# Changing a minibinder against a Sutterella wadsworthensis glycosyltransferase

The target is a glycosyltransferase family 4 protein from Sutterella wadsworthensis.

Target sequence: MSKKIILFNTLRRINQFGGMERVMCDLANYLDSKGFDITIVHCDENNNKPAYELSNEVKLVNIYCPDNKVLWNKLKCLSISQYKRHCKRACMHAKELACELKKRSEVCNLADAFICFQPESSYIVRKYISQKNASHYNDT

Starting binder: GYVVRDSDGRELLRVEFPDPRERMIIEPLSKRTFLLTVFATKEGMFRFFEKLLNNPLVKSKIAGILDPEGNFRAVVEFKD

Predicted structure:
């Protein structure tokens, strides 16, 4: 019985030739070669595949959802109230992505572990996916 | 090598890196939860992940991130 590992990446463009994208694909291939069941969950806005090679056994799941908050990016965060609205919208987007992830019960409920590639992806897993089993991390 | 121990001295995880420039920083967050920061080659980092994921004392649903400086950091919780 193989462990199911989710590599979770929230970049809007995953088909770039960046170092993080290379590490993600190389890690997926490495763990697959060691007998893990690997799924990459990504958020590519155009549904592109990663640019680097992936084993045919590595699964890809796209959970991209449009961020209707694009308009507020044009406002520039010029005040404390604008900054607070920006943070609130970022939290709402993370919640929307968590909802999309939860719709894939075979990814969310059956995963033995998540390896997250951004603070946003880690936040989503800790806040919305692991709440029942989350240990408390004291940030104070 | 590097050894993660609980407050009772029990070994939870042992990691060895073949290159002496590779290292791990272990920061206890609670009795069974640790922040692990790994400075390693890609191969050393991948072996670390393999060992971590195969460790029977590690709880499921681990979340780890690469920090902006390119170091790997993971908050790892161990079973009682």

All structures and binding effects here are model predictions, so experiments could show something different.

## 1. L29I/I62P

This variant is predicted to bind worse than the starting design, which remains the current lead. Binder position 29 makes no lasting contact as either residue. P62 still lies against target A113 and pairs with the backbone of target F114, but binder S60 leaves target D112. Proline lacks a backbone NH and may strain this pairing strand, though neither change is tested alone.

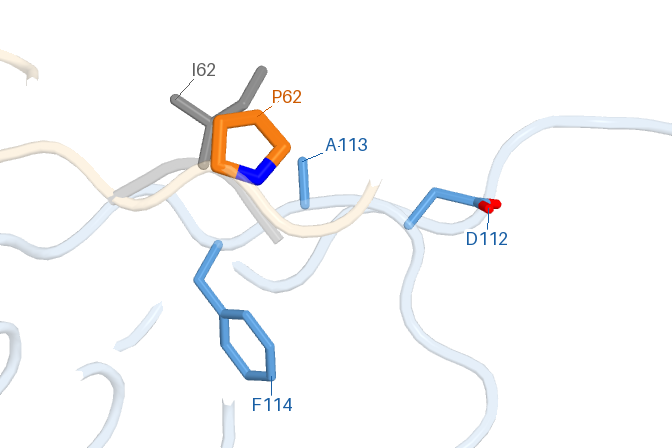
I62P near target D112, A113 and F114, with the old side chain gray, the new one orange and target residues blue. Only one of the repeated predictions is pictured each time, with dashes for its possible hydrogen bonds; the text counts only contacts that most of the models share.

## 2. F46L/I62E

The pair is computed to be strongly unfavorable. In the binder's helix, L46 keeps target L27 and Y30 but no longer reaches D26. E62 trades nonpolar contact with target A113 for a salt bridge to target K132, and binder E50 gains one to target K34. The new charge pairs do not rescue the variant.

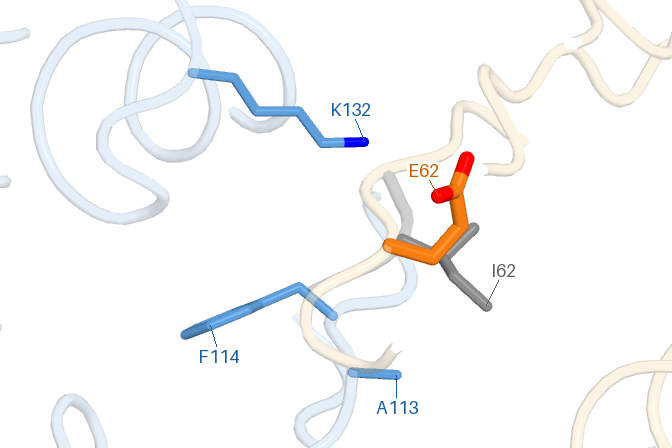
I62E with target A113, F114 and K132.

## 3. K42L/E50L

By the model, this variant is far less likely to bind, and it cannot be placed reliably. In the lead's helix, K42 forms a salt bridge with target D26, while E50 hydrogen-bonds to target Y30 and rests against K34. Leucine can make neither polar bond, so one or both may help position the helix.

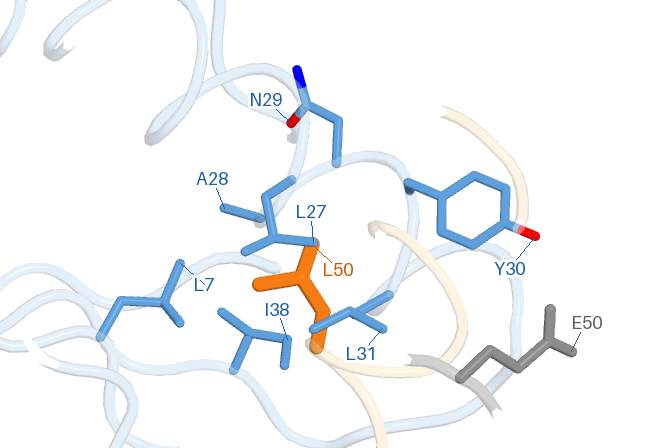
E50L laid onto the earlier design's pose, near target L27, Y30 and L31.

## 4. T33R/F46K

Predicted binding is about the same, and the lead stays. Binder position 33 remains off the interface. K46 gives up target D26 and L27 but still leans on Y30, presumably through its long aliphatic stem. An aromatic ring at 46 therefore seems dispensable, at least alongside T33R.

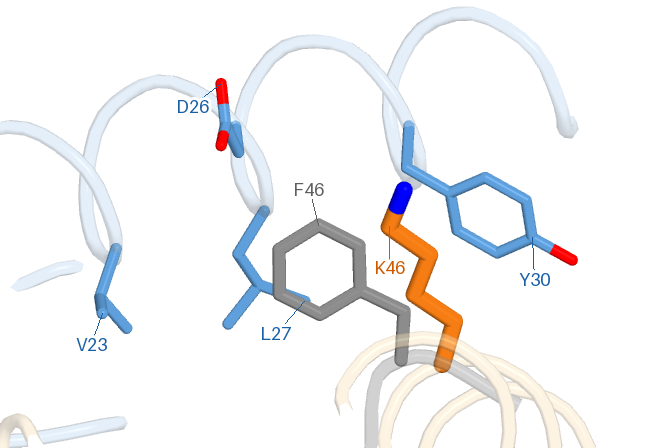
F46K beside target V23, D26, L27 and Y30.

## 5. L53K/A63Y

This combination is predicted to bind much worse, with no dependable docking position. The lead's L53 sits among target I5, L31 and F36, a hydrophobic pocket where a charge should be costly. Binder A63 only grazes target F114 and R126, and tyrosine adds considerable bulk there. Either change could contribute.

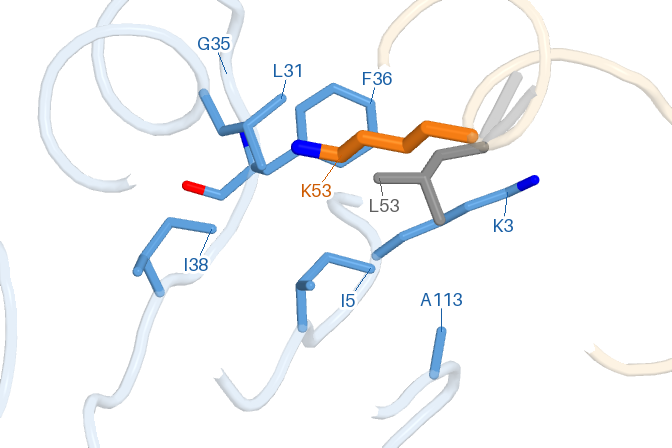
L53K laid onto the earlier design's pose, among target I5, L31 and F36.

## 6. L53M/E77I

The model makes this variant less likely to bind. M53 keeps target I5 and F36 but exchanges L31 for A113. Binder position 77 goes from brushing target N133 to lying against Y137, and binder I62 adds a backbone bond to target D112. Methionine may fit the pocket less well than branched leucine, but E77I confounds the comparison.

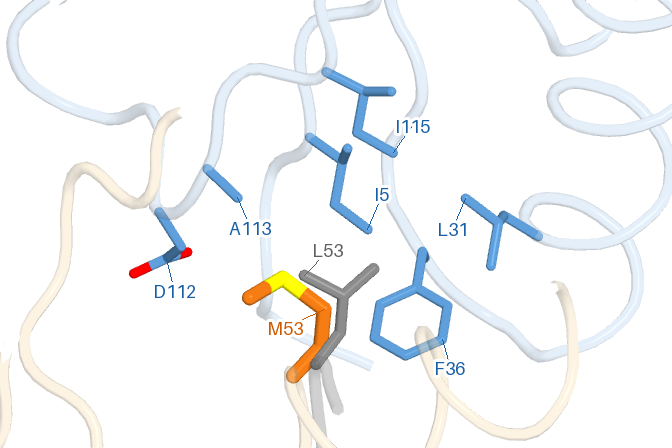
L53M with target I5, L31, F36 and A113.

## 7. F46L/K61N

Together these changes are computed to be highly unfavorable. L46 again loses target D26. N61 keeps its backbone pairing with target D112 and picks up a bond to S130, but drops the lysine's hydrogen bonds to the C108 and A111 backbone. Both variants containing F46L fare poorly, yet K46 is tolerated and F46L never appears alone, so the cause is unclear.

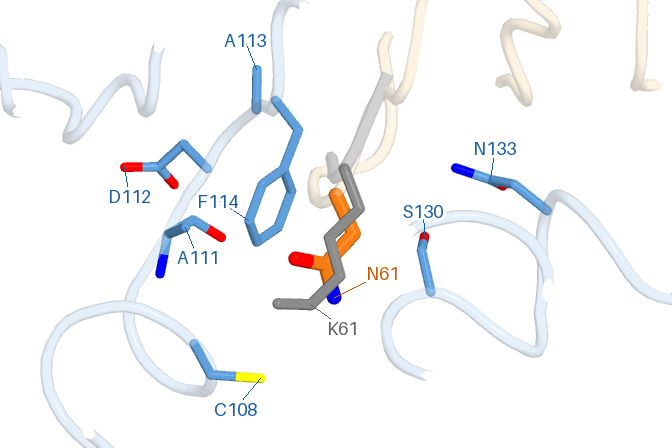
K61N near target C108, A111, D112 and S130.

## 8. L53A

On its own, L53A is predicted to bind far worse. Alanine touches only target F36, losing I5, L31 and the backbone hydrogen bond to K3. Binder E50 also comes against F36, without making up the loss. This isolates position 53 and suggests that the pocket needs filling.

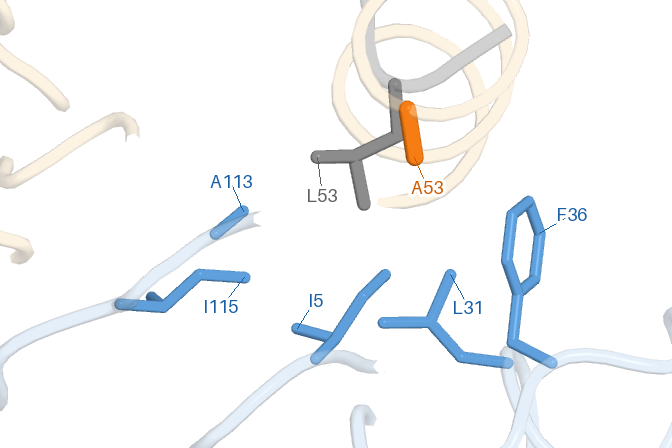
L53A among target I5, L31 and F36.

## 9. K61D/G64F

This pair is computed to be roughly neutral and is not kept. The binder shifts, with D61 leaving target C108, A111 and D112 for a salt bridge to R126 and a hydrogen bond to S130. F64 preserves the backbone pairing with target C116 and adds contact with I115 and F117, while binder I62 loses target A113. Gains and losses may cancel.

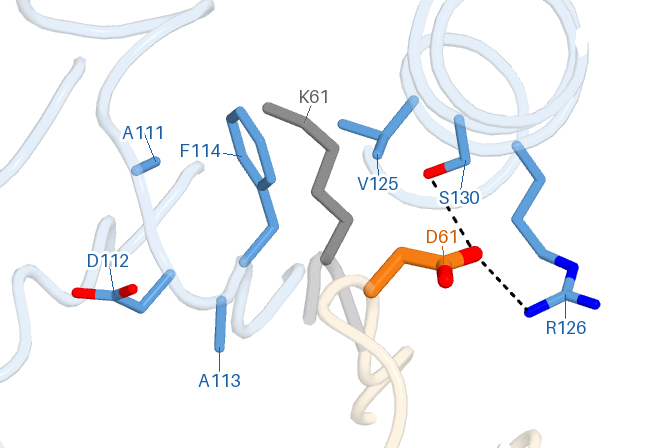
K61D with target D112, R126 and S130.

## 10. L53R

The arginine variant is much less likely to bind, by the model, which finds no convincing placement for it. A large, charged group replaces the leucine buried against target I5, L31 and F36. With no second change involved, this supports the inference that the pocket rejects positive charge.

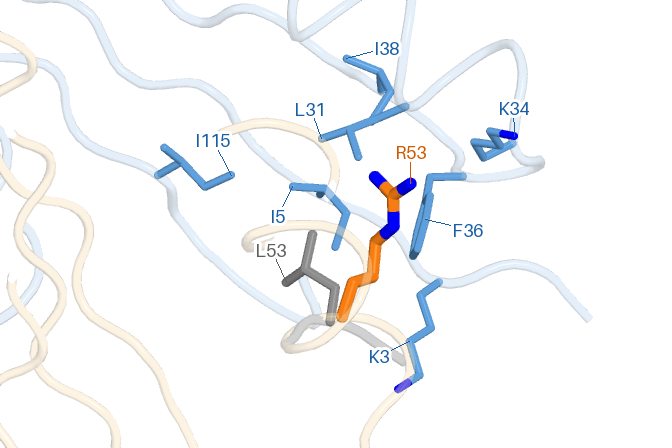
L53R laid onto the earlier design's pose, near target K3, I5, L31 and F36.

## 11. F49E/A63M

Predicted binding is far worse, and the docked arrangement is again uncertain. The lead's F49 covers target L27 and I115, a nonpolar patch poorly suited to a carboxylate. That is a plausible cause, although the larger side chain at binder position 63 cannot be ruled out.

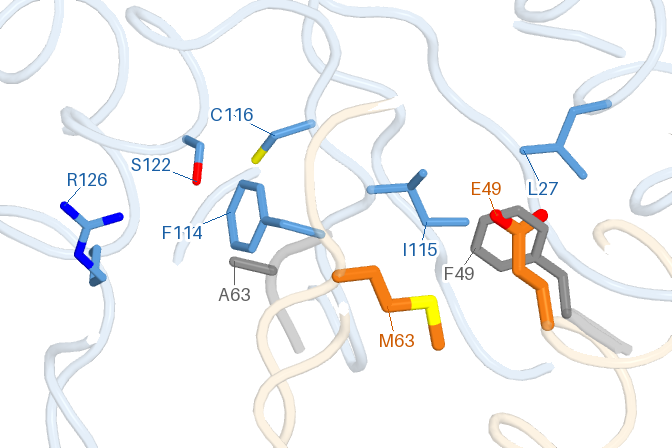
F49E and A63M with target L27, F114, I115 and R126.

## 12. L66V

This variant is about as likely to bind as the lead, by the model, and is set aside. In the loop after the binder's pairing strand, the shorter valine loses target V23, keeps F117 and gains a backbone bond to C116. Binder K42 settles against target D26, while binder I62 leaves target A113. The site seems to tolerate a smaller hydrophobe.

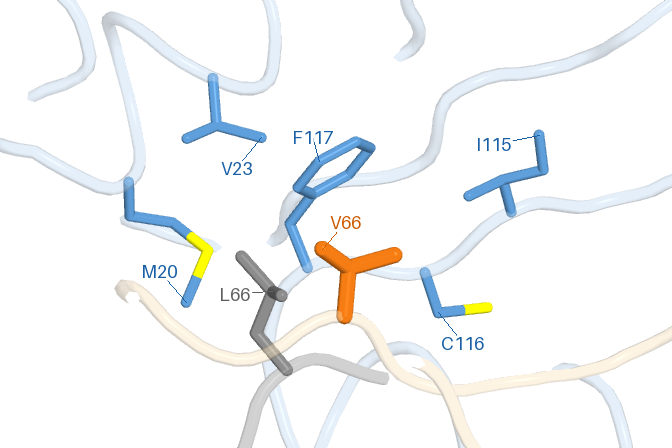
L66V near target V23, C116 and F117.

## 13. A63L/E77D

The computed effect is essentially neutral, so the lead is unchanged. L63 reaches target V125 and R126, whereas D77 loses the faint contact with target N133 and binder I62 loses target A113. There is evidently room for leucine at 63 in this pose, but no net gain from the pair.

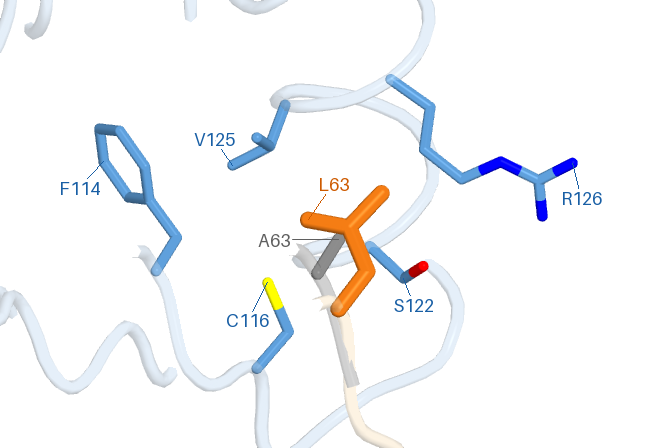
A63L with target F114, V125 and R126.

## 14. G64E/I65Q

This variant is predicted to bind far better and becomes the current lead. Previously, G64 paired with the backbone of target C116, and I65 lay against C116 and S122. Now E64 hydrogen-bonds to target S122, while Q65 pairs with C116 and rests against M20 and F117.

The binder's strand slips in register. Its K61 and A63 now pair with target F114, and its S60 leaves target D112. In the helix, K42 gains contact with target V23. The new alignment may explain the gain, but neither change can be credited separately.

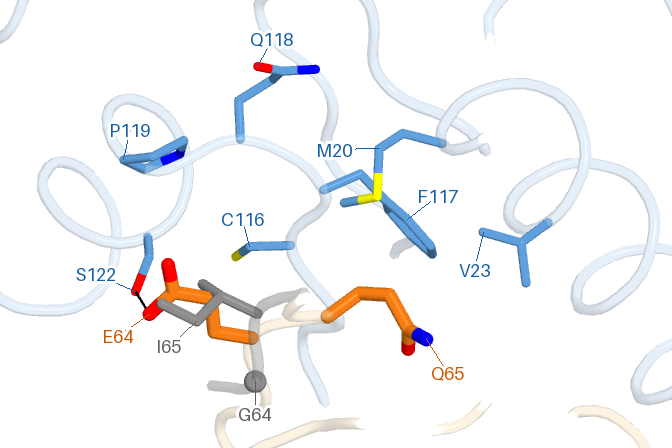
G64E and I65Q with target M20, C116, F117 and S122.

## 15. L53A

Made in the new lead, L53A is computed to be unfavorable. A53 keeps target K3 and F36 but again loses I5 and L31. Binder Q65 also lets go of target M20, C116 and F117, and new contacts, including a salt bridge from binder E64 to target R126, do not compensate. The penalty is milder than before, yet the pocket still seems to need leucine's bulk.

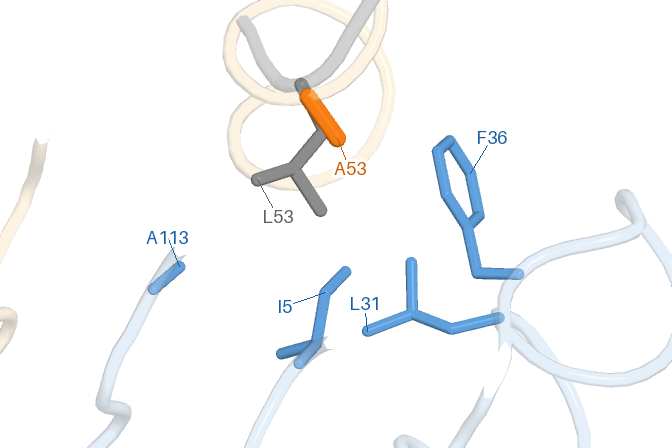
L53A with target I5, L31, F36 and A113.

## 16. R73D

By the model, R73D makes the binder far less likely to bind. Neither side chain has a persistent target contact, so local interactions do not explain this. The pose moves, with binder I62 replacing K61 as the partner of target F114 and losing target V125, and binder L29 leaving target Y137. The charge reversal may act indirectly.

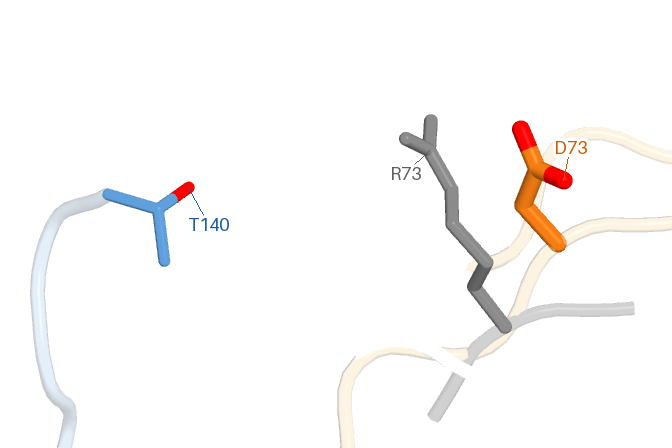
R73D with target T140.

## 17. A63Q

The glutamine variant is predicted to bind worse. In the current register, A63 pairs with the backbone of target F114 and C116 and tucks against I115. Q63 keeps the pairing but loses I115, and the pose shifts, pulling binder L29 from target Y137 and binder K42 from target V23. A small nonpolar side chain seems to suit this alignment, although leucine is tolerated in the earlier one.

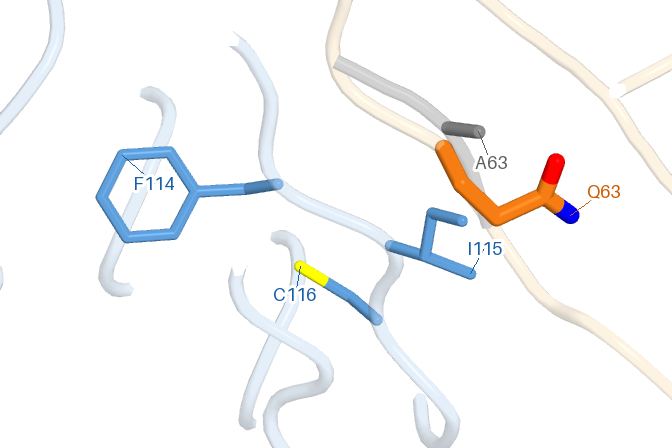
A63Q beside target F114, I115 and C116.

## 18. K61F

This change is computed to be favorable, and the variant takes over as the current lead. K61 sat close to target K3, another positive charge. F61 removes that pairing, keeps target A113, adds I115 and bonds backbone to backbone with both D112 and F114. Less repulsion and more hydrophobic burial probably outweigh the lost contact between binder L29 and target Y137.

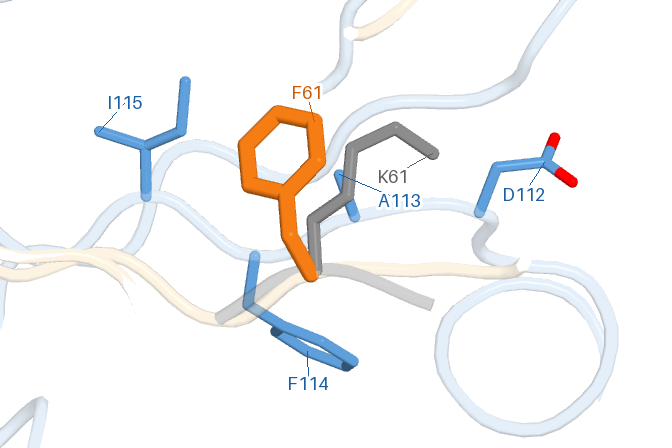
K61F with target D112, A113, F114 and I115.

## 19. F61M

Methionine is predicted to bind about as well, so F61 stays. M61 retains the same backbone bonds and the contacts with target A113 and I115. Elsewhere, binder K42 gains contact with target D26 and binder L53 loses target L31. In this register, position 61 appears to need a sizable hydrophobe, not necessarily a ring.

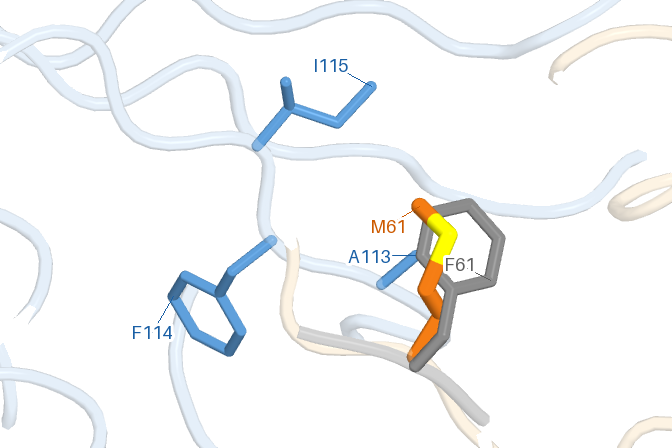
F61M with target A113, F114 and I115.

## What this target wants from a binder

The best design overall carries K61F/G64E/I65Q. It is predicted to bind far better than the start, with a confidently modelled interface.

Final binder: GYVVRDSDGRELLRVEFPDPRERMIIEPLSKRTFLLTVFATKEGMFRFFEKLLNNPLVKSFIAEQLDPEGNFRAVVEFKD

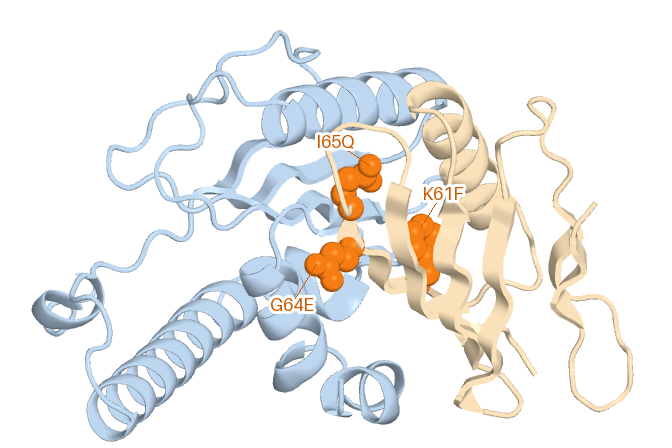
The whole final complex, with the target pale blue, the binder pale orange and side chains that differ from the start as orange spheres.

The predictions favor a binder helix that covers the target's hydrophobic surface. The clearest requirement is leucine at 53, filling the pocket of target I5, L31 and F36. Binder F49 covers target L27 and I115, with K42 bonding to target D26 and E50 to target Y30, though these are only tested in paired changes. Binder position 46 lies against target Y30 and appears to accept lysine as well as phenylalanine.

They also favor a binder strand paired along target D112 to C116. In the final register, that means phenylalanine or methionine at 61, alanine at 63, and E64 together with Q65. E64 engages target S122 and R126, while Q65 lies against target M20 and F117.

The predictions argue against shrinking or charging position 53, glutamine at 63, and aspartate at 73, even though that residue makes no lasting contact. On the weaker evidence of paired changes, they also disfavor proline or glutamate at 62, glutamate at 49, leucine at 46, and replacing both K42 and E50 with leucine.